# Fitting a helical minibinder to a DUF357 domain

A tryptophan lay partway along the target site, on a helical surface of a DUF357 domain-containing protein where nonpolar side chains mingled with charged ones. A 67-residue minibinder faced this surface with two helices.

Target sequence: MLFISMCKAYAEREMNRMKTIFQSLEPVDHEFYRFAENYYKDGLHFFEKEMFPEAFEAFIISWAYLDVCLKLGIINVPDELRHYFTV

Starting binder: SDEEAEQFAEILRRARRRIERLIEVIRRIRKGADKDTAKALEKEIKRLEEVLEELEELEEEVEEMIS

This is the structural model for those sequences.
Amino acid sequence: MLFISMCKAYAEREMNRMKTIFQSLEPVDHEFYRFAENYYKDGLHFFEKEMFPEAFEAFIISWAYLDVCLKLGIINVPDELRHYFTV
Amino acid sequence: SDEEAEQFAEILRRARRRIERLIEVIRRIRKGADKDTAKALEKEIKRLEEVLEELEELEEEVEEMIS
Repeated sequence: MLFISMCKAYAEREMNRMKTIFQSLEPVDHEFYRFAENYYKDGLHFFEKEMFPEAFEAFIISWAYLDVCLKLGIINVPDELRHYFTV
Repeated sequence: SDEEAEQFAEILRRARRRIERLIEVIRRIRKGADKDTAKALEKEIKRLEEVLEELEELEEEVEEMIS
């Protein structure tokens, strides 16, 4: 497998995960949620430009901020999506 | 290519540094939090530390691709 195809696979998996999660959320007025949202948008932009390592990073950081939001009670996710936030 | 693999490894290191900084922020929030919130944030730190381990493993795999 070509190296760029590997990077795309990692980034696309994270992108699809983040799309599903964000589709379930209503916007929240909180700094951590805004960081998550901005990183997600950056990730989509990087992915579109085929900058797959940068997209992967952006999606991981976006996820991390959403996980903090969940733990602080700032957001709630449907039960079927909670597995994205557990080990 | 080795150049692409090195770039990815650098990005993974940057991601780990960003998560480490987030963990430090969470530790500060935990110190001022009530008992239930602090307990939830302890779980969050553990989860993020697991993410750091996963990123380190990926970084090692990518570095093995560099000759």

All structures and binding changes described here were computed from modelled interfaces, and none was measured. Each round made one edit to the template, meaning the best design up to that point.

## Along the second helix

Round 1 changed the binder's glutamate 44 to threonine. The glutamate had touched the target's Asp67, Val68 and Lys71, forming a salt bridge with the lysine and a hydrogen bond to the valine's backbone, but lying close to the aspartate's like charge. Relative to the starting design, the edit strengthened the predicted association and was carried forward. Thr44 packed against the target's Trp63 and hydrogen-bonded to both Asp67 and Lys71. A neutral hydroxyl probably suited these oppositely charged neighbors because it could engage both without repelling either.

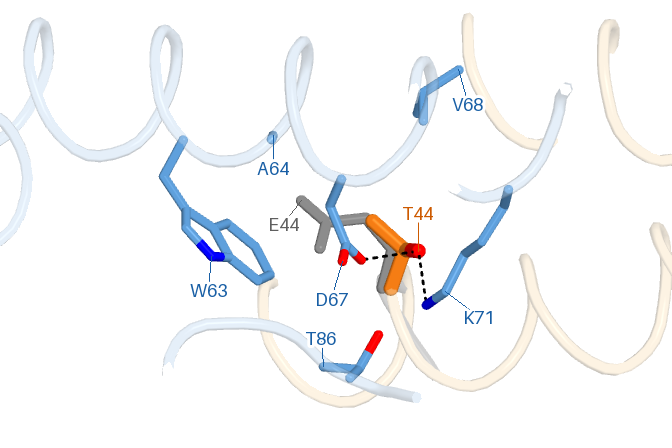
Glutamate 44 to threonine near target Trp63, Asp67 and Lys71, with the old binder laid onto the new pose, the old side chain gray, the new one orange and target residues blue. Dashes in these pictures mark polar contacts in a single prediction; the text goes by what most predictions agree on, which may be fewer bonds.

Round 2 changed valine 51 to alanine, where the valine had rested on the target's Phe56 and Ile60. The computed verdict was a gain, and this design became the template. Ala51 touched only Ile60, while the binder's Arg47 gained a salt bridge with target Glu14 and its Glu54 reached target Phe56. The smaller side chain may have let the helix settle more favorably, and alanine also favors helices more than valine does.

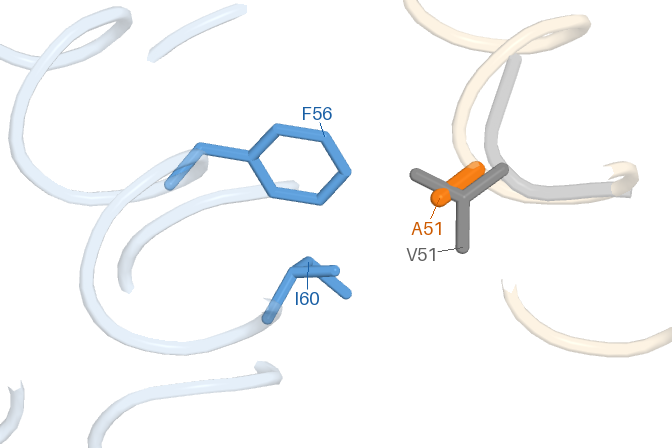
Valine 51 to alanine beside target Phe56 and Ile60.

Round 3 changed the binder's glutamate 54 to arginine. The glutamate had lain against the target's Tyr10 and Phe56 and formed a salt bridge with Arg13. With this edit applied, predicted binding was greatly reduced, and the template stayed as it was. Arginine kept the aromatic contacts but lost the salt bridge, and the binder's Arg47 now lay near target Arg17. Adding positive charge beside these target arginines was the likely fault.

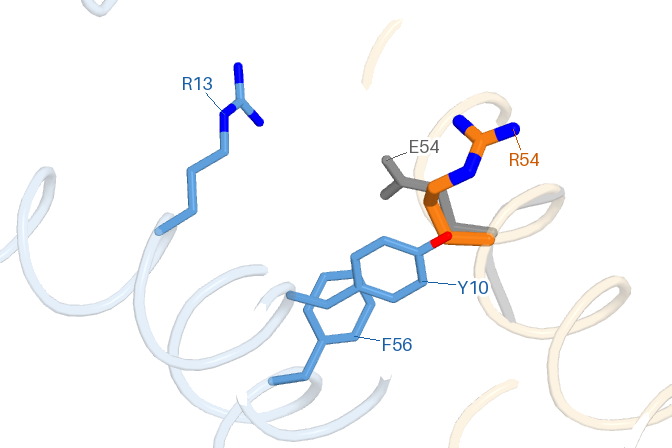
Glutamate 54 to arginine near target Tyr10, Arg13 and Phe56.

## The two ends of the interface

In round 4, isoleucine 26, which had packed against the target's Val68, was changed to phenylalanine. What followed in the model was severe impairment, so the edit was dropped. The ring additionally reached target Ala64 and Tyr65, but the binder's Ile29 lost target Phe32, and its Ile11 and Leu12 also lost contacts. The bulkier group may have shifted the whole first helix.

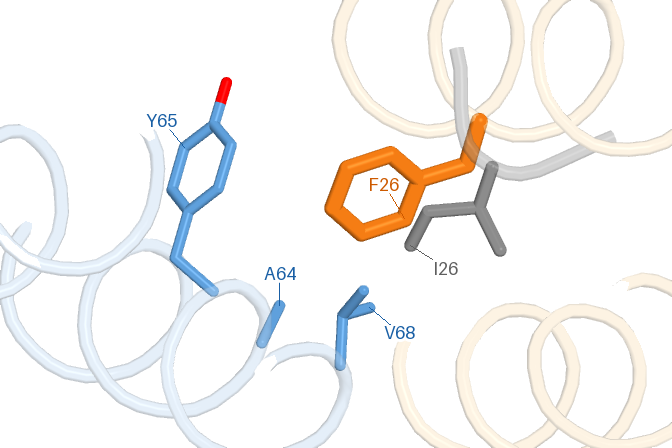
Isoleucine 26 to phenylalanine near target Ala64, Tyr65 and Val68.

Round 5 changed glutamate 61 to methionine at the opposite end, where the glutamate had touched the target's Phe3 and Met6. Relative to the template, the predicted association was essentially unaltered, and the edit was not kept. Methionine touched the same residues, suggesting that the charge mattered little here.

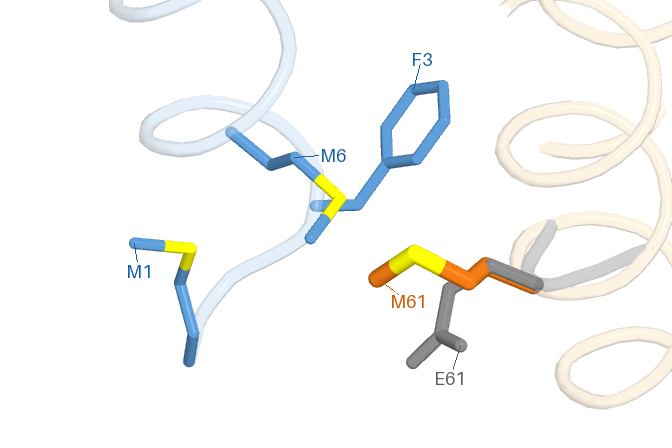
Glutamate 61 to methionine beside target Phe3 and Met6.

Round 6 changed leucine 41 to phenylalanine. The leucine had sat against the target's Val68 and Lys71. The binding prediction was a large loss, and leucine was retained. Phenylalanine added contact with target Leu72, but the backbone of the binder's Ala40 lost its hydrogen bond to Lys71. The ring was perhaps too large to preserve the local fit.

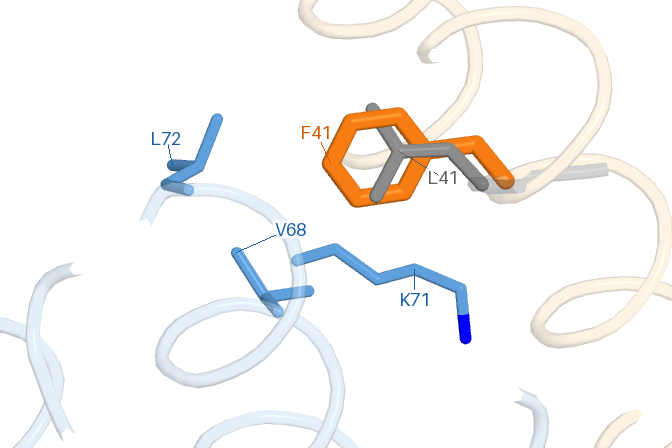
Leucine 41 to phenylalanine near target Val68, Lys71 and Leu72.

Round 7 changed the same leucine 41 to glutamine, again beside target Val68 and Lys71. With the edit applied, binding was expected to be much reduced, and the template stood. The model could not place this variant reliably, so its contacts were unknown. Taken with the phenylalanine result, this suggested that the position needed both a nonpolar surface and a suitable shape.

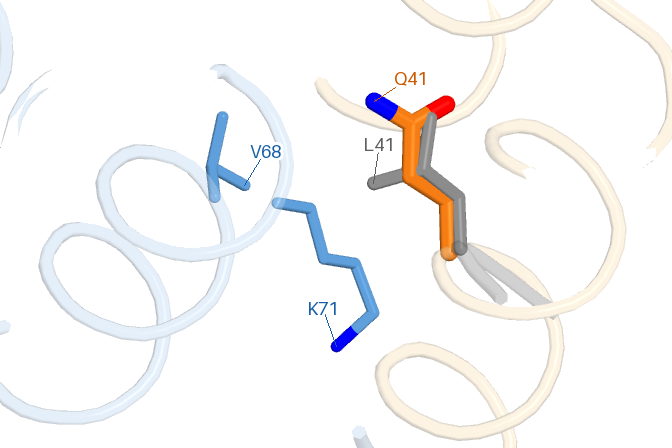
Leucine 41 to glutamine, with target Val68 and Lys71.

## From Glu57 to Phe3 on the target

In round 8, the binder's alanine 15, which had touched the target's Glu57, was changed to tyrosine. The modelled result was strong impairment, and the edit was discarded. Tyrosine spread over target Pro53, Glu54 and Glu57 and hydrogen-bonded to Glu54, while the binder's Ile11 lost its hold on Pro53 and Glu54. The new ring apparently won its contacts by displacing a neighbor.

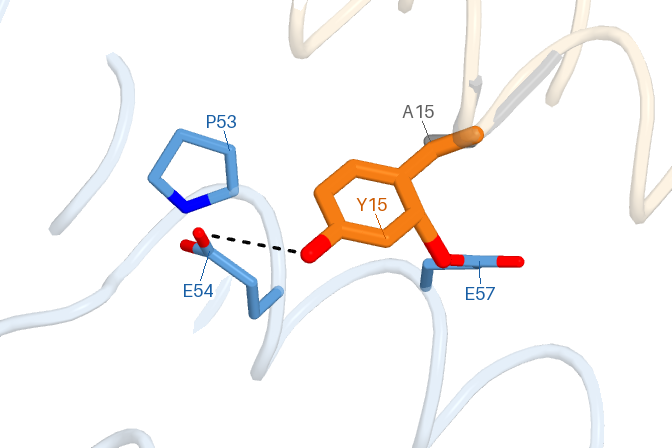
Alanine 15 to tyrosine near target Pro53, Glu54 and Glu57.

Round 9 changed leucine 55 to glycine, where the leucine had packed against the target's Phe56. Relative to the template, the predicted association weakened sharply, so leucine stayed. Glycine made no lasting contact, and the binder's Glu54 also lost Phe56 and lay near the like charge of target Glu14. The edit probably uncovered the aromatic ring and may also have loosened the helix.

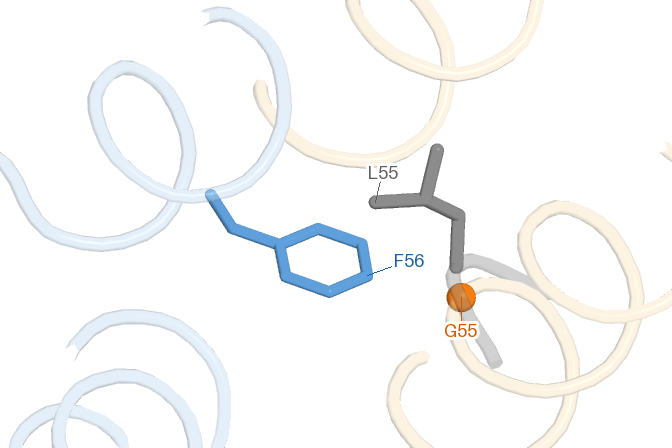
Leucine 55 to glycine beside target Phe56.

Round 10 changed leucine 58 to proline. The leucine had touched the target's Phe3, Met6, Cys7 and Tyr10. The computed verdict was no appreciable change, and the template was kept. Proline retained all these partners except Tyr10, which may explain the tolerance. Because proline usually disrupts helices, the result deserved caution.

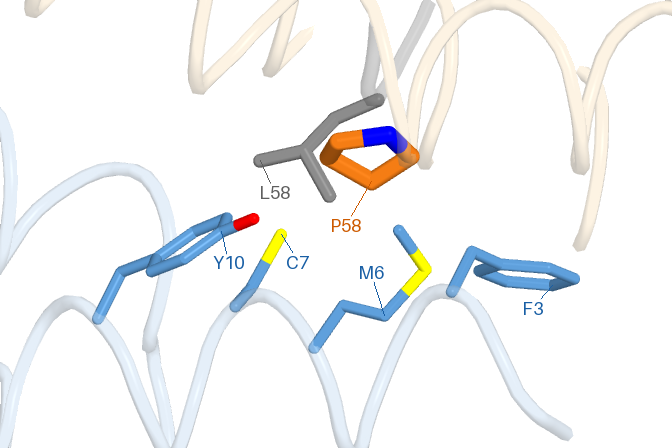
Leucine 58 to proline near target Phe3, Met6, Cys7 and Tyr10.

## Nonpolar patches facing both helices

Round 11 changed leucine 22 to valine, where the leucine had lain against the target's Ile61 and Tyr65. With this edit applied, predicted binding was roughly maintained, and the edit was not adopted. Valine touched only Ile61, but the binder's Ile19 gained contacts with target Glu57 and Ile60, possibly compensating.

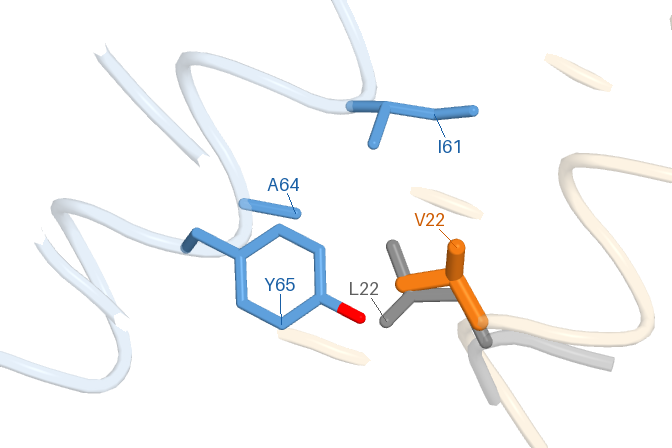
Leucine 22 to valine near target Ile61 and Tyr65.

In round 12, isoleucine 26, the partner of target Val68, was changed to glutamate. What followed was a severe computed impairment, and isoleucine remained. No dependable bound arrangement emerged. A carboxylate was presumably a poor match for valine, and with phenylalanine also disfavored, the position seemed to prefer moderate aliphatic bulk.

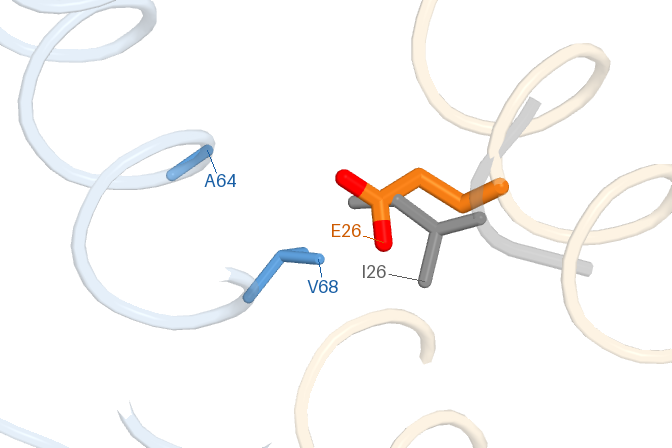
Isoleucine 26 to glutamate, with target Ala64 and Val68.

Round 13 changed leucine 12 to methionine. The leucine had touched the target's Phe3 and Pro53. Relative to the template, the modelled association was much weaker, and the edit was set aside. Methionine lost Phe3, and the binder's Phe8 lost Pro53. These contacts did not fully explain the drop, since Leu12 had also lost Phe3 in rounds 10 and 11 without a penalty.

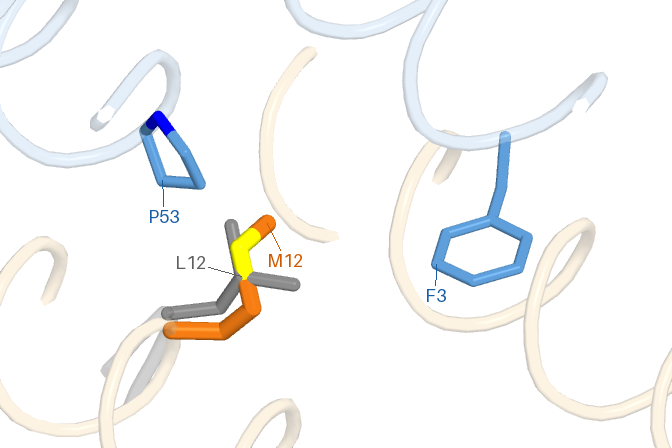
Leucine 12 to methionine beside target Phe3 and Pro53.

Round 14 changed leucine 41 to lysine, opposite the target's Val68 and Lys71. The binding prediction was a heavy loss, leaving the template unchanged. As with glutamine, the placement was too uncertain to assign contacts. Lysine probably matched Val68 poorly and may also have been repelled by Lys71.

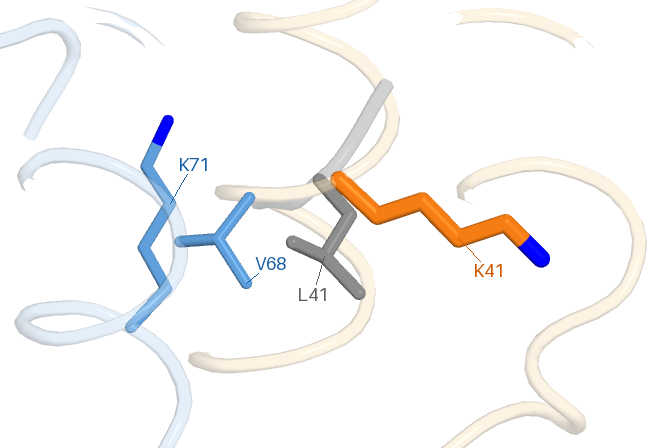
Leucine 41 to lysine near target Val68 and Lys71, with the variant laid onto the earlier design's pose.

Round 15 changed glutamate 61, next to the target's Phe3 and Met6, to phenylalanine. With the edit applied, binding was expected to hold about steady, and glutamate was kept. The ring preserved those contacts and reached target Leu2. As with methionine, extra nonpolar surface earned nothing clear, perhaps because this position lay at the rim.

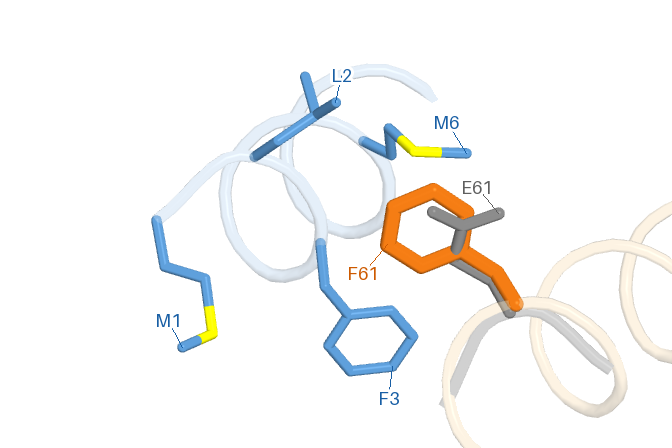
Glutamate 61 to phenylalanine near target Leu2, Phe3 and Met6.

In round 16, leucine 48, which had rested on the target's Ala64, was changed to valine. The model showed no net effect, and the edit was not carried forward. Valine only grazed target Ile60, Trp63 and Ala64. New contacts from the binder's Ile19 to target Glu57 and Ile60 may have offset the looser packing.

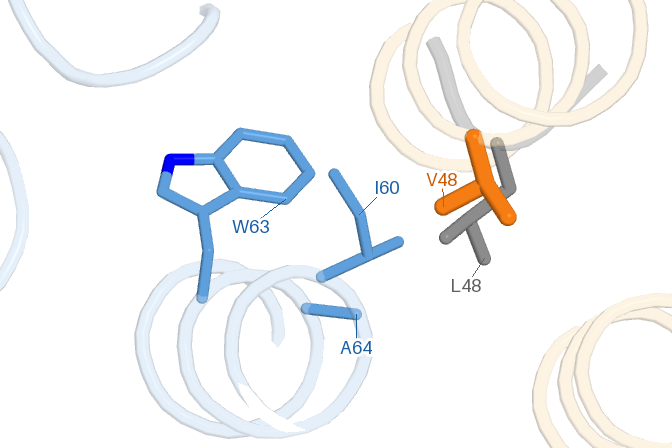
Leucine 48 to valine near target Ile60, Trp63 and Ala64.

## The interface as a whole

The best design combined glutamate 44 to threonine with valine 51 to alanine. Its predicted binding was far better than that of the start, and its interface was modelled with confidence.

Final binder: SDEEAEQFAEILRRARRRIERLIEVIRRIRKGADKDTAKALEKTIKRLEEALEELEELEEEVEEMIS

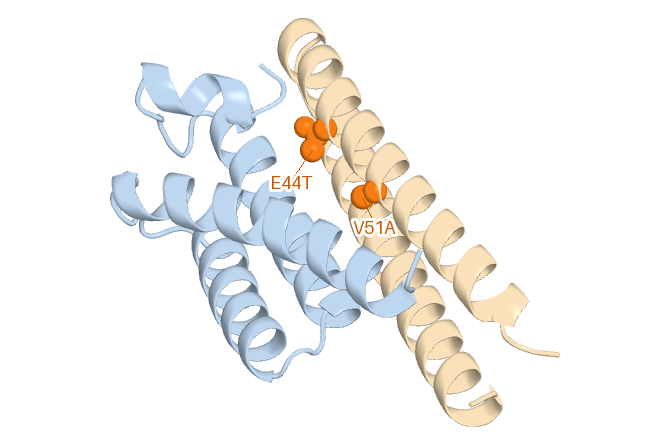
The final complex, with the target pale blue, the binder pale orange and the side chains that differ from the start as orange spheres.

The predictions favored aliphatic anchors of well-matched shape on the binder: Leu12 against target Phe3 and Pro53, Ile26 and Leu41 against Val68, and Leu55 against Phe56. They favored small residues at binder positions 15 and 51, a neutral hydroxyl at 44 between target Asp67 and Lys71, and an acid at 54 facing target Arg13. The binder's Phe8 packed against target Phe3, and its Arg18 paired with target Glu57, though neither was tested by an edit. Positions 22, 48, 58 and 61 tolerated the replacements tried.

The predictions disfavored aromatic bulk at binder positions 15, 26 and 41, polar or charged groups at 26 and 41, positive charge at 54, methionine at 12 and glycine at 55. Complementary shape and charge appeared to matter more to this target than added contact alone.